# Fitting an antibody to the toxin Y4kP

Y4kP is a toxin from the bacterial family Paracoccaceae, and the sequence used here may be a single domain of it. The binder is an antibody Fv, made of a heavy and a light variable domain.

Target: MTGTLPVVFSDRSRDRLRAIQGHIAFHNIRAAERVMACILAAAEMLGDHPELGMLWQNGPTRALSVPGLPYRIHYRVVRNQRIEVITVAHNRQLPPKAL

Starting design: VH: DVQLQESGPSLVKPSQTLSLTCSVTGDSISSNAWSWIRKFPGNRLEYMGYVSSSGGTSYNPSLKSRISITRDTSKNQYYLDLNSVTTEDTATYYCANYKLTYWGQGTLVTVSA VL: DIVLTQSPATLSVTPGNSVSLSCRASQSLFPNLHWYQQKSHESPRLLIKAARLLASGIPSRFSGSGSGTDFTLSINSVETEDFGMYFCQQNFIGPTTFGGGTKLEIK

Predicted starting complex, target first:
Amino acid sequence: MTGTLPVVFSDRSRDRLRAIQGHIAFHNIRAAERVMACILAAAEMLGDHPELGMLWQNGPTRALSVPGLPYRIHYRVVRNQRIEVITVAHNRQLPPKAL
Amino acid sequence: DVQLQESGPSLVKPSQTLSLTCSVTGDSISSNAWSWIRKFPGNRLEYMGYVSSSGGTSYNPSLKSRISITRDTSKNQYYLDLNSVTTEDTATYYCANYKLTYWGQGTLVTVSA
Amino acid sequence: DIVLTQSPATLSVTPGNSVSLSCRASQSLFPNLHWYQQKSHESPRLLIKAARLLASGIPSRFSGSGSGTDFTLSINSVETEDFGMYFCQQNFIGPTTFGGGTKLEIK
């Protein structure tokens, strides 16, 4: 059975997750919890399927759309060693820089 | 179907190196990340570190000057070396996959003069 | 490092009664908190993943809840095979850490 790569969240990505959670929780704490769970579950799948996300702007980073939500996970695959989650972006916002 | 088993000495003297082997069956160690965890008397668990599928390592900062995790892909084994042990290193040592879903049975290592 | 504080340290219960075990994190983990059981002379076994997802083969009397910093493991109608140690664990922020454990024992 193919093994799992560790999934590591950068400081930038954790800050983005806090911002997303705070924005949604202002209106609905339970919805915020569900959205966070969906995003984090999608990120975890990348450990098992490192190439699940599409190449972002011809690489080298990738983006995975979170099913049913307007969010993308931007990440890189570090040489069969780990997945690094760089940030989480909203589909209606400007593309993230410094990927 | 993945199975892990620890082996090594059950008694180590202070200042020596504690060396353990984990034998893995049902998966190739080169396609996964593998961990060492220990449980102290009093039931406290400590994550020690892992070796990745590429051979890179990540260690608990509390151990980083003393710990080494290595592997031998031809034997499908990975290893723990913990240098300069004291009686405070007495614990049950477990090997496990990175996700901590498959664990070895554990081996008690006592550090005593 | 993230500190996981479990309470109570020991919980005595008569089989058939229900219990709840608490784990508090020093920083928000969102739902990324996991629960393990370790019975005497056995290795740890994953019970609950990501606060509330029941692991394969785990009886439905186990459930988890919480998000952020406060998490609860619940056992509905405790059975005799449930006695042992319970640990929470996180690997979301910094090095992996475990809680100090709750011992579930027969009353």
């Amino acid at each position: 059975m193919t093994g799992t790569l560790p999934v590591v969240f950068s400081d930038r990505s954790r800050d983005r997750l806090r911002a997303i959670q705070g924005h949604i929780a202002f209106h609905n704490i339970r919805a915020a919890e569900r959205v966070m769970a969906c995003i984090l579950a999608a990120a975890e799948m990348l450990g098992d399927h490192p190439e699940l996300g599409m190449l972002w702007q011809n690489g080298p980073t990738r983006a995975l759309s979170v099913p049913g939500l307007p969010y993308r996970i931007h990440y890189r695959v570090v040489r069969n060693q780990r997945i690094e989650v760089i940030t989480v972006a909203h589909n209606r916002q400007l593309p993230p820089k410094a990927l | 179907d993945v199975q892990l088993q620890e082996s090594g000495p059950s008694l180590v003297k202070p200042s020596q190196t504690l060396s353990l082997t984990c034998s893995v069956t049902g998966d190739s160690i080169s396609s996964n990340a593998w961990s060492w965890i220990r449980k102290f008397p009093g039931n406290r668990l400590e994550y020690m570190g892992y070796v990745s599928s590429s051979g890179g390592t990540s260690y608990n900062p509390s151990l980083k000057s003393r710990i080494s995790i290595t592997r031998d892909t031809s034997k499908n084994q990975y290893y723990l070396d913990l240098n300069s042990v004291t009686t405070e290193d007495t614990a049950t040592y477990y090997c496990a996959n990175y996700k901590l879903t498959y664990w070895g049975q554990g081996t008690l290592v006592t550090v005593s003069a | 490092d993230i500190v996981l504080t479990q309470s109570p340290a020991t919980l005595s219960v008569t089989p058939g009664n229900s219990v709840s075990l608490s784990c508090r994190a020093s920083q928000s983990l969102f739902p990324n908190l996991h629960w393990y059981q370790q019975k005497s002379h056995e290795s740890p076994r994953l019970l609950i993943k990501a606060a509330r997802l029941l692991a394969s083969g785990i009886p439905s009397r186990f459930s988890g809840s919480g998000s952020g910093t406060d998490f609860t493991l619940s056992i509905n109608s405790v059975e005799t095979e449930d006695f042992g140690m319970y640990f929470c664990q996180q690997n979301f922020i910094g090095p992996t850490t475990f809680g100090g454990g709750t011992k579930l024992e027969i009353k």

The site spans a helical face running from Arg14 to Asp48, the N-terminal stretch from Gly3 to Phe9, and a turn at Asn80 and Gln81. Antibody residues carry H: or L: and are numbered sequentially along each chain; unprefixed residues are the target's.

Nothing here has been tested at the bench: structures and binding effects alike are a model's predictions. Each step alters the working design, the best so far, and is compared with it.

## The heavy chain at the N-terminus

The first step combines H:Ser31Asn, where the serine grazes Gly3 and Thr4, with H:Tyr98Asp, where the ring rests on Pro6. The variant ranks far lower, and no reliable pose emerges. Aromatic rings stack well on proline, so swapping one for a charge may be costly, though the two changes cannot be separated.

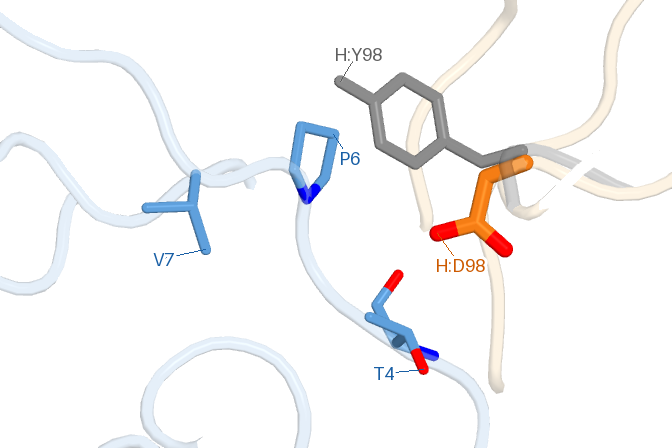
H:Tyr98Asp near Thr4, Pro6 and Val7, with the variant laid onto the earlier pose; in close-ups, old side chains are gray, new ones orange and target residues blue. Dashes in these pictures mark polar contacts in a single prediction; the text goes by what most predictions agree on, which may be fewer bonds.

H:Tyr50Gln and H:Tyr98Phe alter both tyrosines on Pro6, while H:Ser53Phe replaces a serine that brushes Leu5 and Asn80. This is predicted to diminish binding sharply. The placement is again uncertain, so losing the ring at H:50 is only one possible cause.

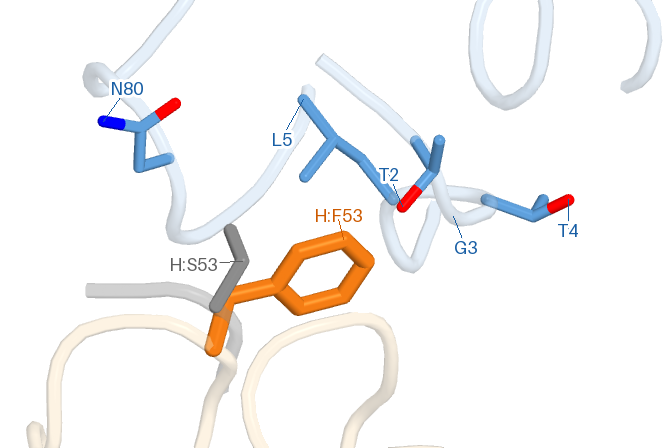
H:Ser53Phe beside target residues Thr2 to Leu5 and Asn80.

## The turn and the helical face

Next come H:Ser52Ala and L:Asn32Leu, at residues that only skim Gln81 and Leu40, respectively. The pair is predicted to boost binding greatly and enters the working design. The alanine packs on Gln81 and the leucine on Leu40, which L:Phe92 no longer contacts. H:Ser54 also gains a backbone hydrogen bond with Asn80. Leucine is a natural partner for greasy Leu40, but either change could be responsible.

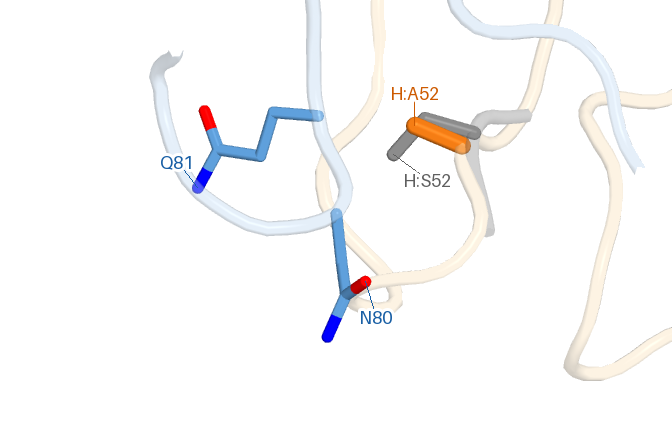
H:Ser52Ala next to Asn80 and Gln81.

H:Ser54Gly removes a side chain that leans on Asn80, at the residue making that backbone bond. The design is predicted to bind better, and the glycine stays. The bond to Asn80 survives, and the backbone now also bonds to Gln81. Glycine's flexibility probably lets CDR-H2 settle against the turn.

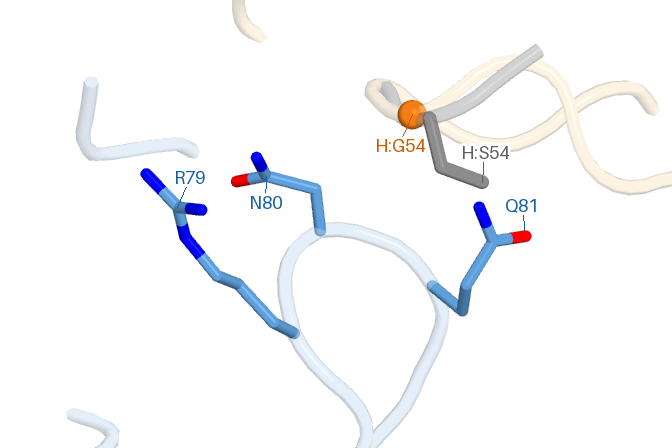
H:Ser54Gly beside Arg79, Asn80 and Gln81.

## Around Asp48 and the helices

H:Lys99 packs on Thr4 and forms a salt bridge with Asp48, while L:Phe30 lies among Leu17, Arg18, Gln21, Met36 and Leu40. Making H:Lys99His and L:Phe30Met together is predicted to be very harmful. There is no trustworthy pose to inspect, but the step gives up both a charge and a well-surrounded ring.

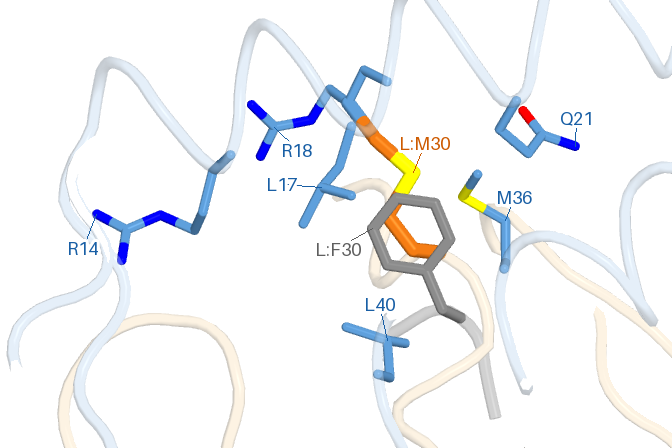
L:Phe30Met among Arg14, Leu17, Arg18, Gln21, Met36 and Leu40.

H:Lys99His alone tests that same contact with Thr4 and Asp48. It ranks far lower. The histidine hardly reaches Thr4 and the salt bridge is gone, a loss that new contacts from H:Ser53 to Gly3 and Thr4 do not offset. Shorter and mostly neutral, histidine is probably a poor partner for Asp48. This change could explain the previous result by itself, leaving the methionine unjudged.

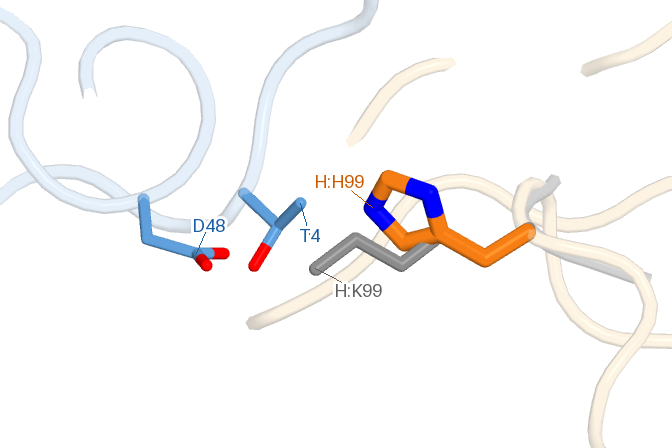
H:Lys99His with Thr4 and Asp48.

## Across both chains

H:Ser31Thr, H:Tyr50His and H:Ser53Tyr alter residues that respectively bond backbone to backbone with Thr4, pack on Pro6 and bond to the backbone of Asn80. The trio is predicted to bind worse. The threonine and histidine keep the old contacts, while the tyrosine trades its hydrogen bond for packing on Gly3, Leu5 and Asn80. Its bulk, or the smaller ring on Pro6, may be the problem.

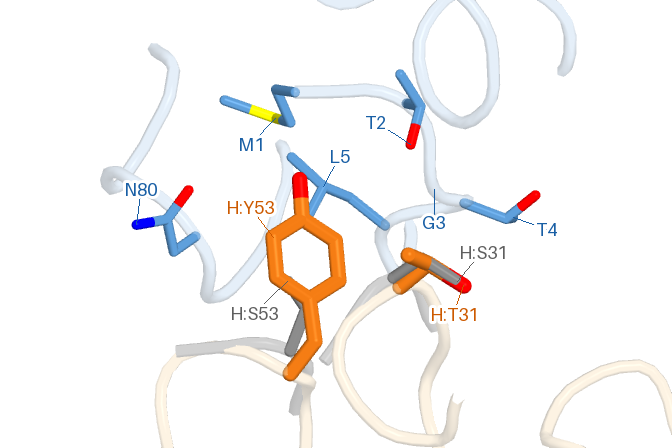
H:Ser53Tyr and H:Ser31Thr along Met1 to Leu5 and Asn80.

H:Tyr50Pro, H:Lys99Phe and L:Leu32Gly replace the side chains on Pro6, on Thr4 and Asp48, and on Leu40. The set is predicted to diminish binding. The antibody docks differently, with the proline on Ile29, the phenylalanine on Arg18, Gln21 and Gly22, and the glycine just reaching Arg14. Too little may remain to hold the original pose.

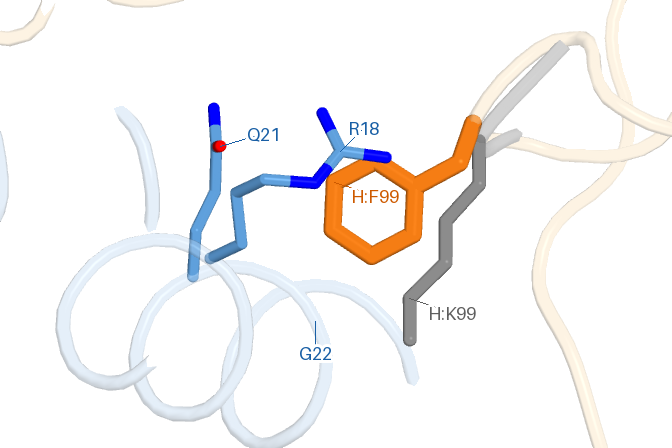
H:Lys99Phe near Arg18, Gln21 and Gly22, with the earlier binder laid onto the variant's pose.

Another step makes H:Ser31Lys beside the Thr4 backbone, H:Gly54Thr against Asn80 and Gln81, and L:Phe92Tyr at a ring packed on Phe9 and Arg14. The result ranks far lower and has no dependable pose. A branched threonine might strain the loop where glycine fits, but no contacts are available to confirm it.

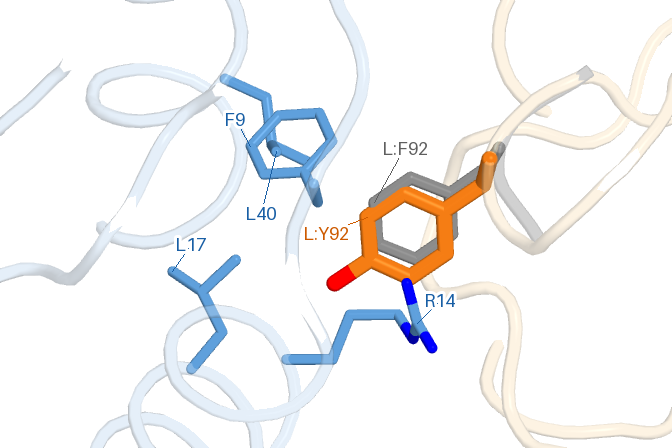
L:Phe92Tyr with Phe9, Arg14, Leu17 and Leu40.

## CDR-H2 and CDR-L1

H:Ala52 packs on Gln81, H:Ser53 bonds to the Asn80 backbone, and L:Pro31 sits on Leu40. The changes H:Ala52Thr, H:Ser53Pro and L:Pro31Leu are together predicted to be helpful, and all carry forward. The threonine takes over bonding to the Asn80 backbone, and both bonds to and packs on Gln81. The proline meets Leu5, the leucine meets Ala37, and L:Arg52 gains a salt bridge with Glu33. Matching polar with polar and greasy with greasy plausibly helps, though the credit cannot be divided.

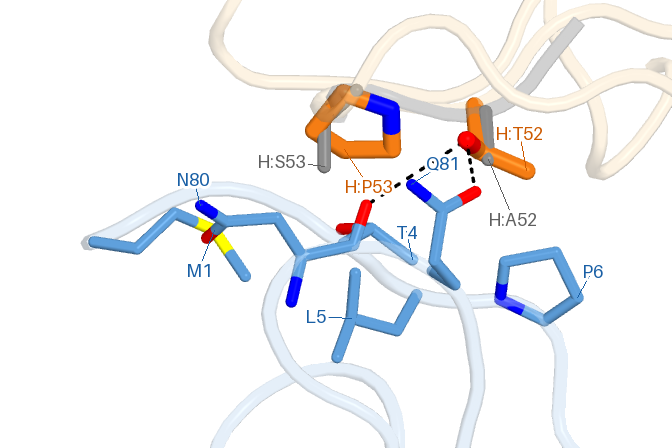
H:Ala52Thr and H:Ser53Pro near Thr4, Leu5, Pro6, Asn80 and Gln81.

H:Gly55Tyr and H:Gly56Phe enlarge glycines that respectively graze Gln81 and bond to it through the backbone, while L:Leu32Val shortens the side chain on Leu40. The combination is predicted to be harmless but no gain, so it is not kept. The tyrosine finds no lasting partner, and the phenylalanine packs on Gln81, which loses its bonds to H:52 and H:56. The valine still meets Leu40, joined by L:Phe92, and H:Pro53 reaches Asn80. Added packing may offset the lost bonds.

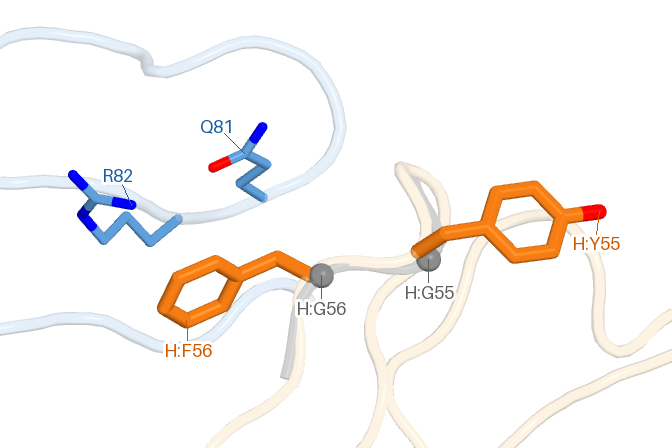
H:Gly56Phe and H:Gly55Tyr beside Gln81 and Arg82.

H:Thr52Ser trims a methyl group from the residue bonded to Asn80 and Gln81. It ranks about level, and the threonine stays. The serine keeps the bond and packing with Gln81 but drops the bond to Asn80, which H:Pro53 now touches. Neither the methyl nor that bond appears essential.

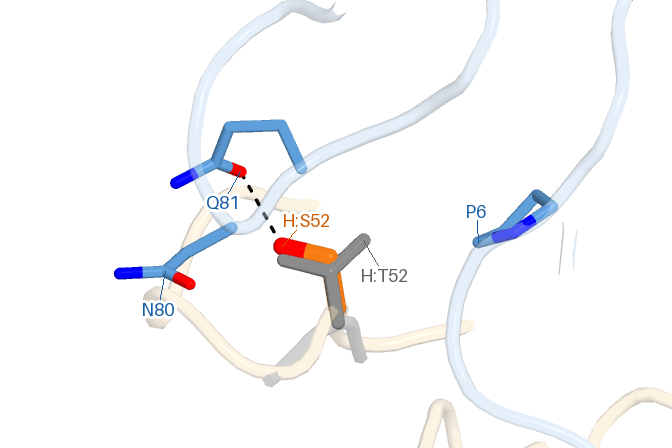
H:Thr52Ser with Pro6, Asn80 and Gln81.

## The hydrophobic patch and its neighbors

H:Gly54Arg, L:Leu32Trp and L:Phe92Tyr enlarge the residue bonded to Asn80, the one on Leu40, and the ring on Phe9, Arg14 and Leu17. This variant is predicted to bind much worse. The arginine packs on Leu5, Pro50 and Asn80 and pairs with Glu51, the tryptophan covers Phe9, Leu17 and Leu40, and the tyrosine bonds to Glu44 and the Phe9 backbone. But the pose shifts, and H:52, H:54 and H:56 lose their hydrogen bonds to the turn. The extra bulk seems to push the antibody out of its earlier fit.

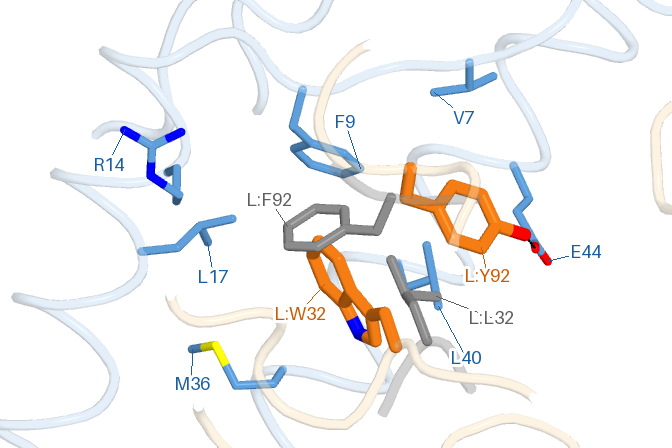
L:Phe92Tyr and L:Leu32Trp amid Phe9, Arg14, Leu17, Leu40 and Glu44.

H:Thr52Glu replaces the threonine bonded to the turn, and L:Phe30His the ring on Leu17, Arg18, Gln21 and Met36. Together they are predicted to be harmful. The glutamate packs on Gln81 and gains a salt bridge with Arg82, but the threonine's bonds vanish, as does the one from H:Gly56 to Gln81. The histidine keeps the same neighbors, though its polar ring may suit them less.

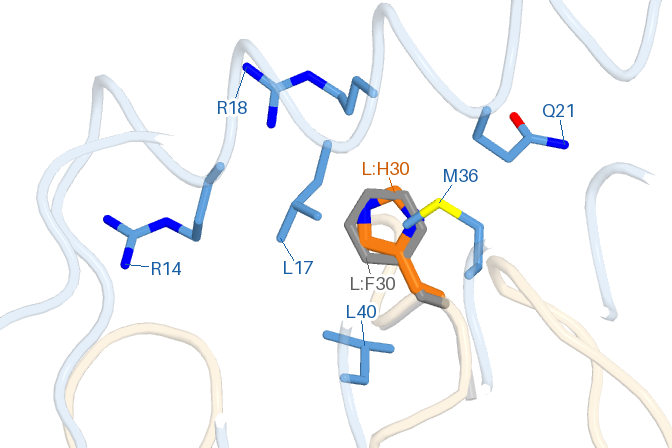
L:Phe30His among Arg14, Leu17, Arg18, Gln21, Met36 and Leu40.

H:Asn32Leu changes a residue bonded to the Thr4 backbone, and L:Phe92His changes the ring on Phe9, Arg14 and Leu17. The design ranks far lower. The leucine packs on Gly3 and Thr4 without the bond, and the histidine retains Phe9 and Arg14 but loses Leu17. Either loss could matter, as each swap seems mismatched to its partner's polarity.

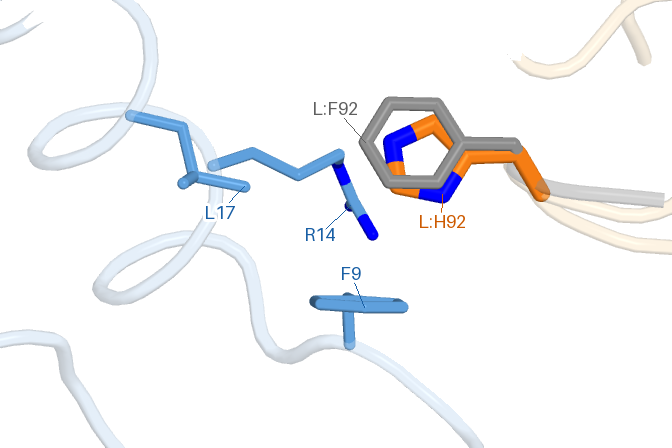
L:Phe92His with Phe9, Arg14 and Leu17.

## What Y4kP wants from a binder

The best design overall carries H:Ser52Thr, H:Ser53Pro, H:Ser54Gly, L:Pro31Leu and L:Asn32Leu. It ranks far higher than the start, and its interface is modelled with confidence.

Final design: VH: DVQLQESGPSLVKPSQTLSLTCSVTGDSISSNAWSWIRKFPGNRLEYMGYVTPGGGTSYNPSLKSRISITRDTSKNQYYLDLNSVTTEDTATYYCANYKLTYWGQGTLVTVSA VL: DIVLTQSPATLSVTPGNSVSLSCRASQSLFLLLHWYQQKSHESPRLLIKAARLLASGIPSRFSGSGSGTDFTLSINSVETEDFGMYFCQQNFIGPTTFGGGTKLEIK

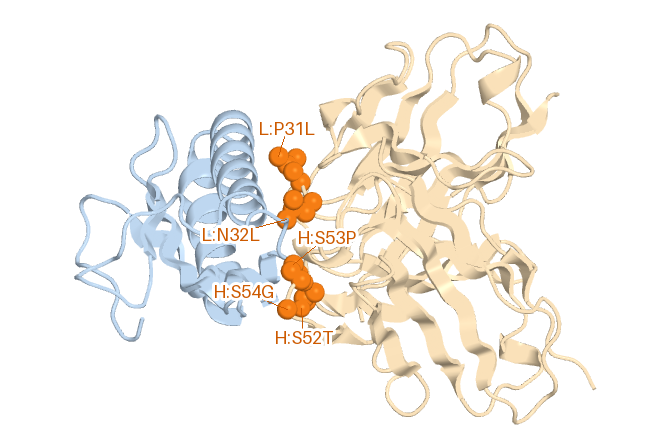
The final complex, with the target pale blue, the binder pale orange and side chains that differ from the start as orange spheres.

On the helical face, the predictions favor nonpolar side chains: phenylalanines at L:30 and L:92 around Leu17, leucine at L:31 on Ala37, and leucine or perhaps valine at L:32 on Leu40. Positive charges meet the acidic rim, with H:Lys99 at Asp48, L:Lys49 at Glu44 and L:Arg52 at Glu33. Only H:Lys99 is tested alone, and histidine is a poor substitute for it.

At the N-terminus, the favored arrangement keeps H:Tyr50 and H:Tyr98 on Pro6, H:Pro53 on Leu5 and H:Asn32 bonded to Thr4. At the turn, it has threonine or serine at H:52 and glycine at H:54.

The predictions argue against losing the Asp48 salt bridge. More tentatively, since these changes come in combinations, they disfavor large side chains at H:54, aromatics at H:53, tryptophan at L:32 and more polar replacements for the two phenylalanines. New contacts alone are no guarantee of better predicted binding, especially when they displace the ones already there.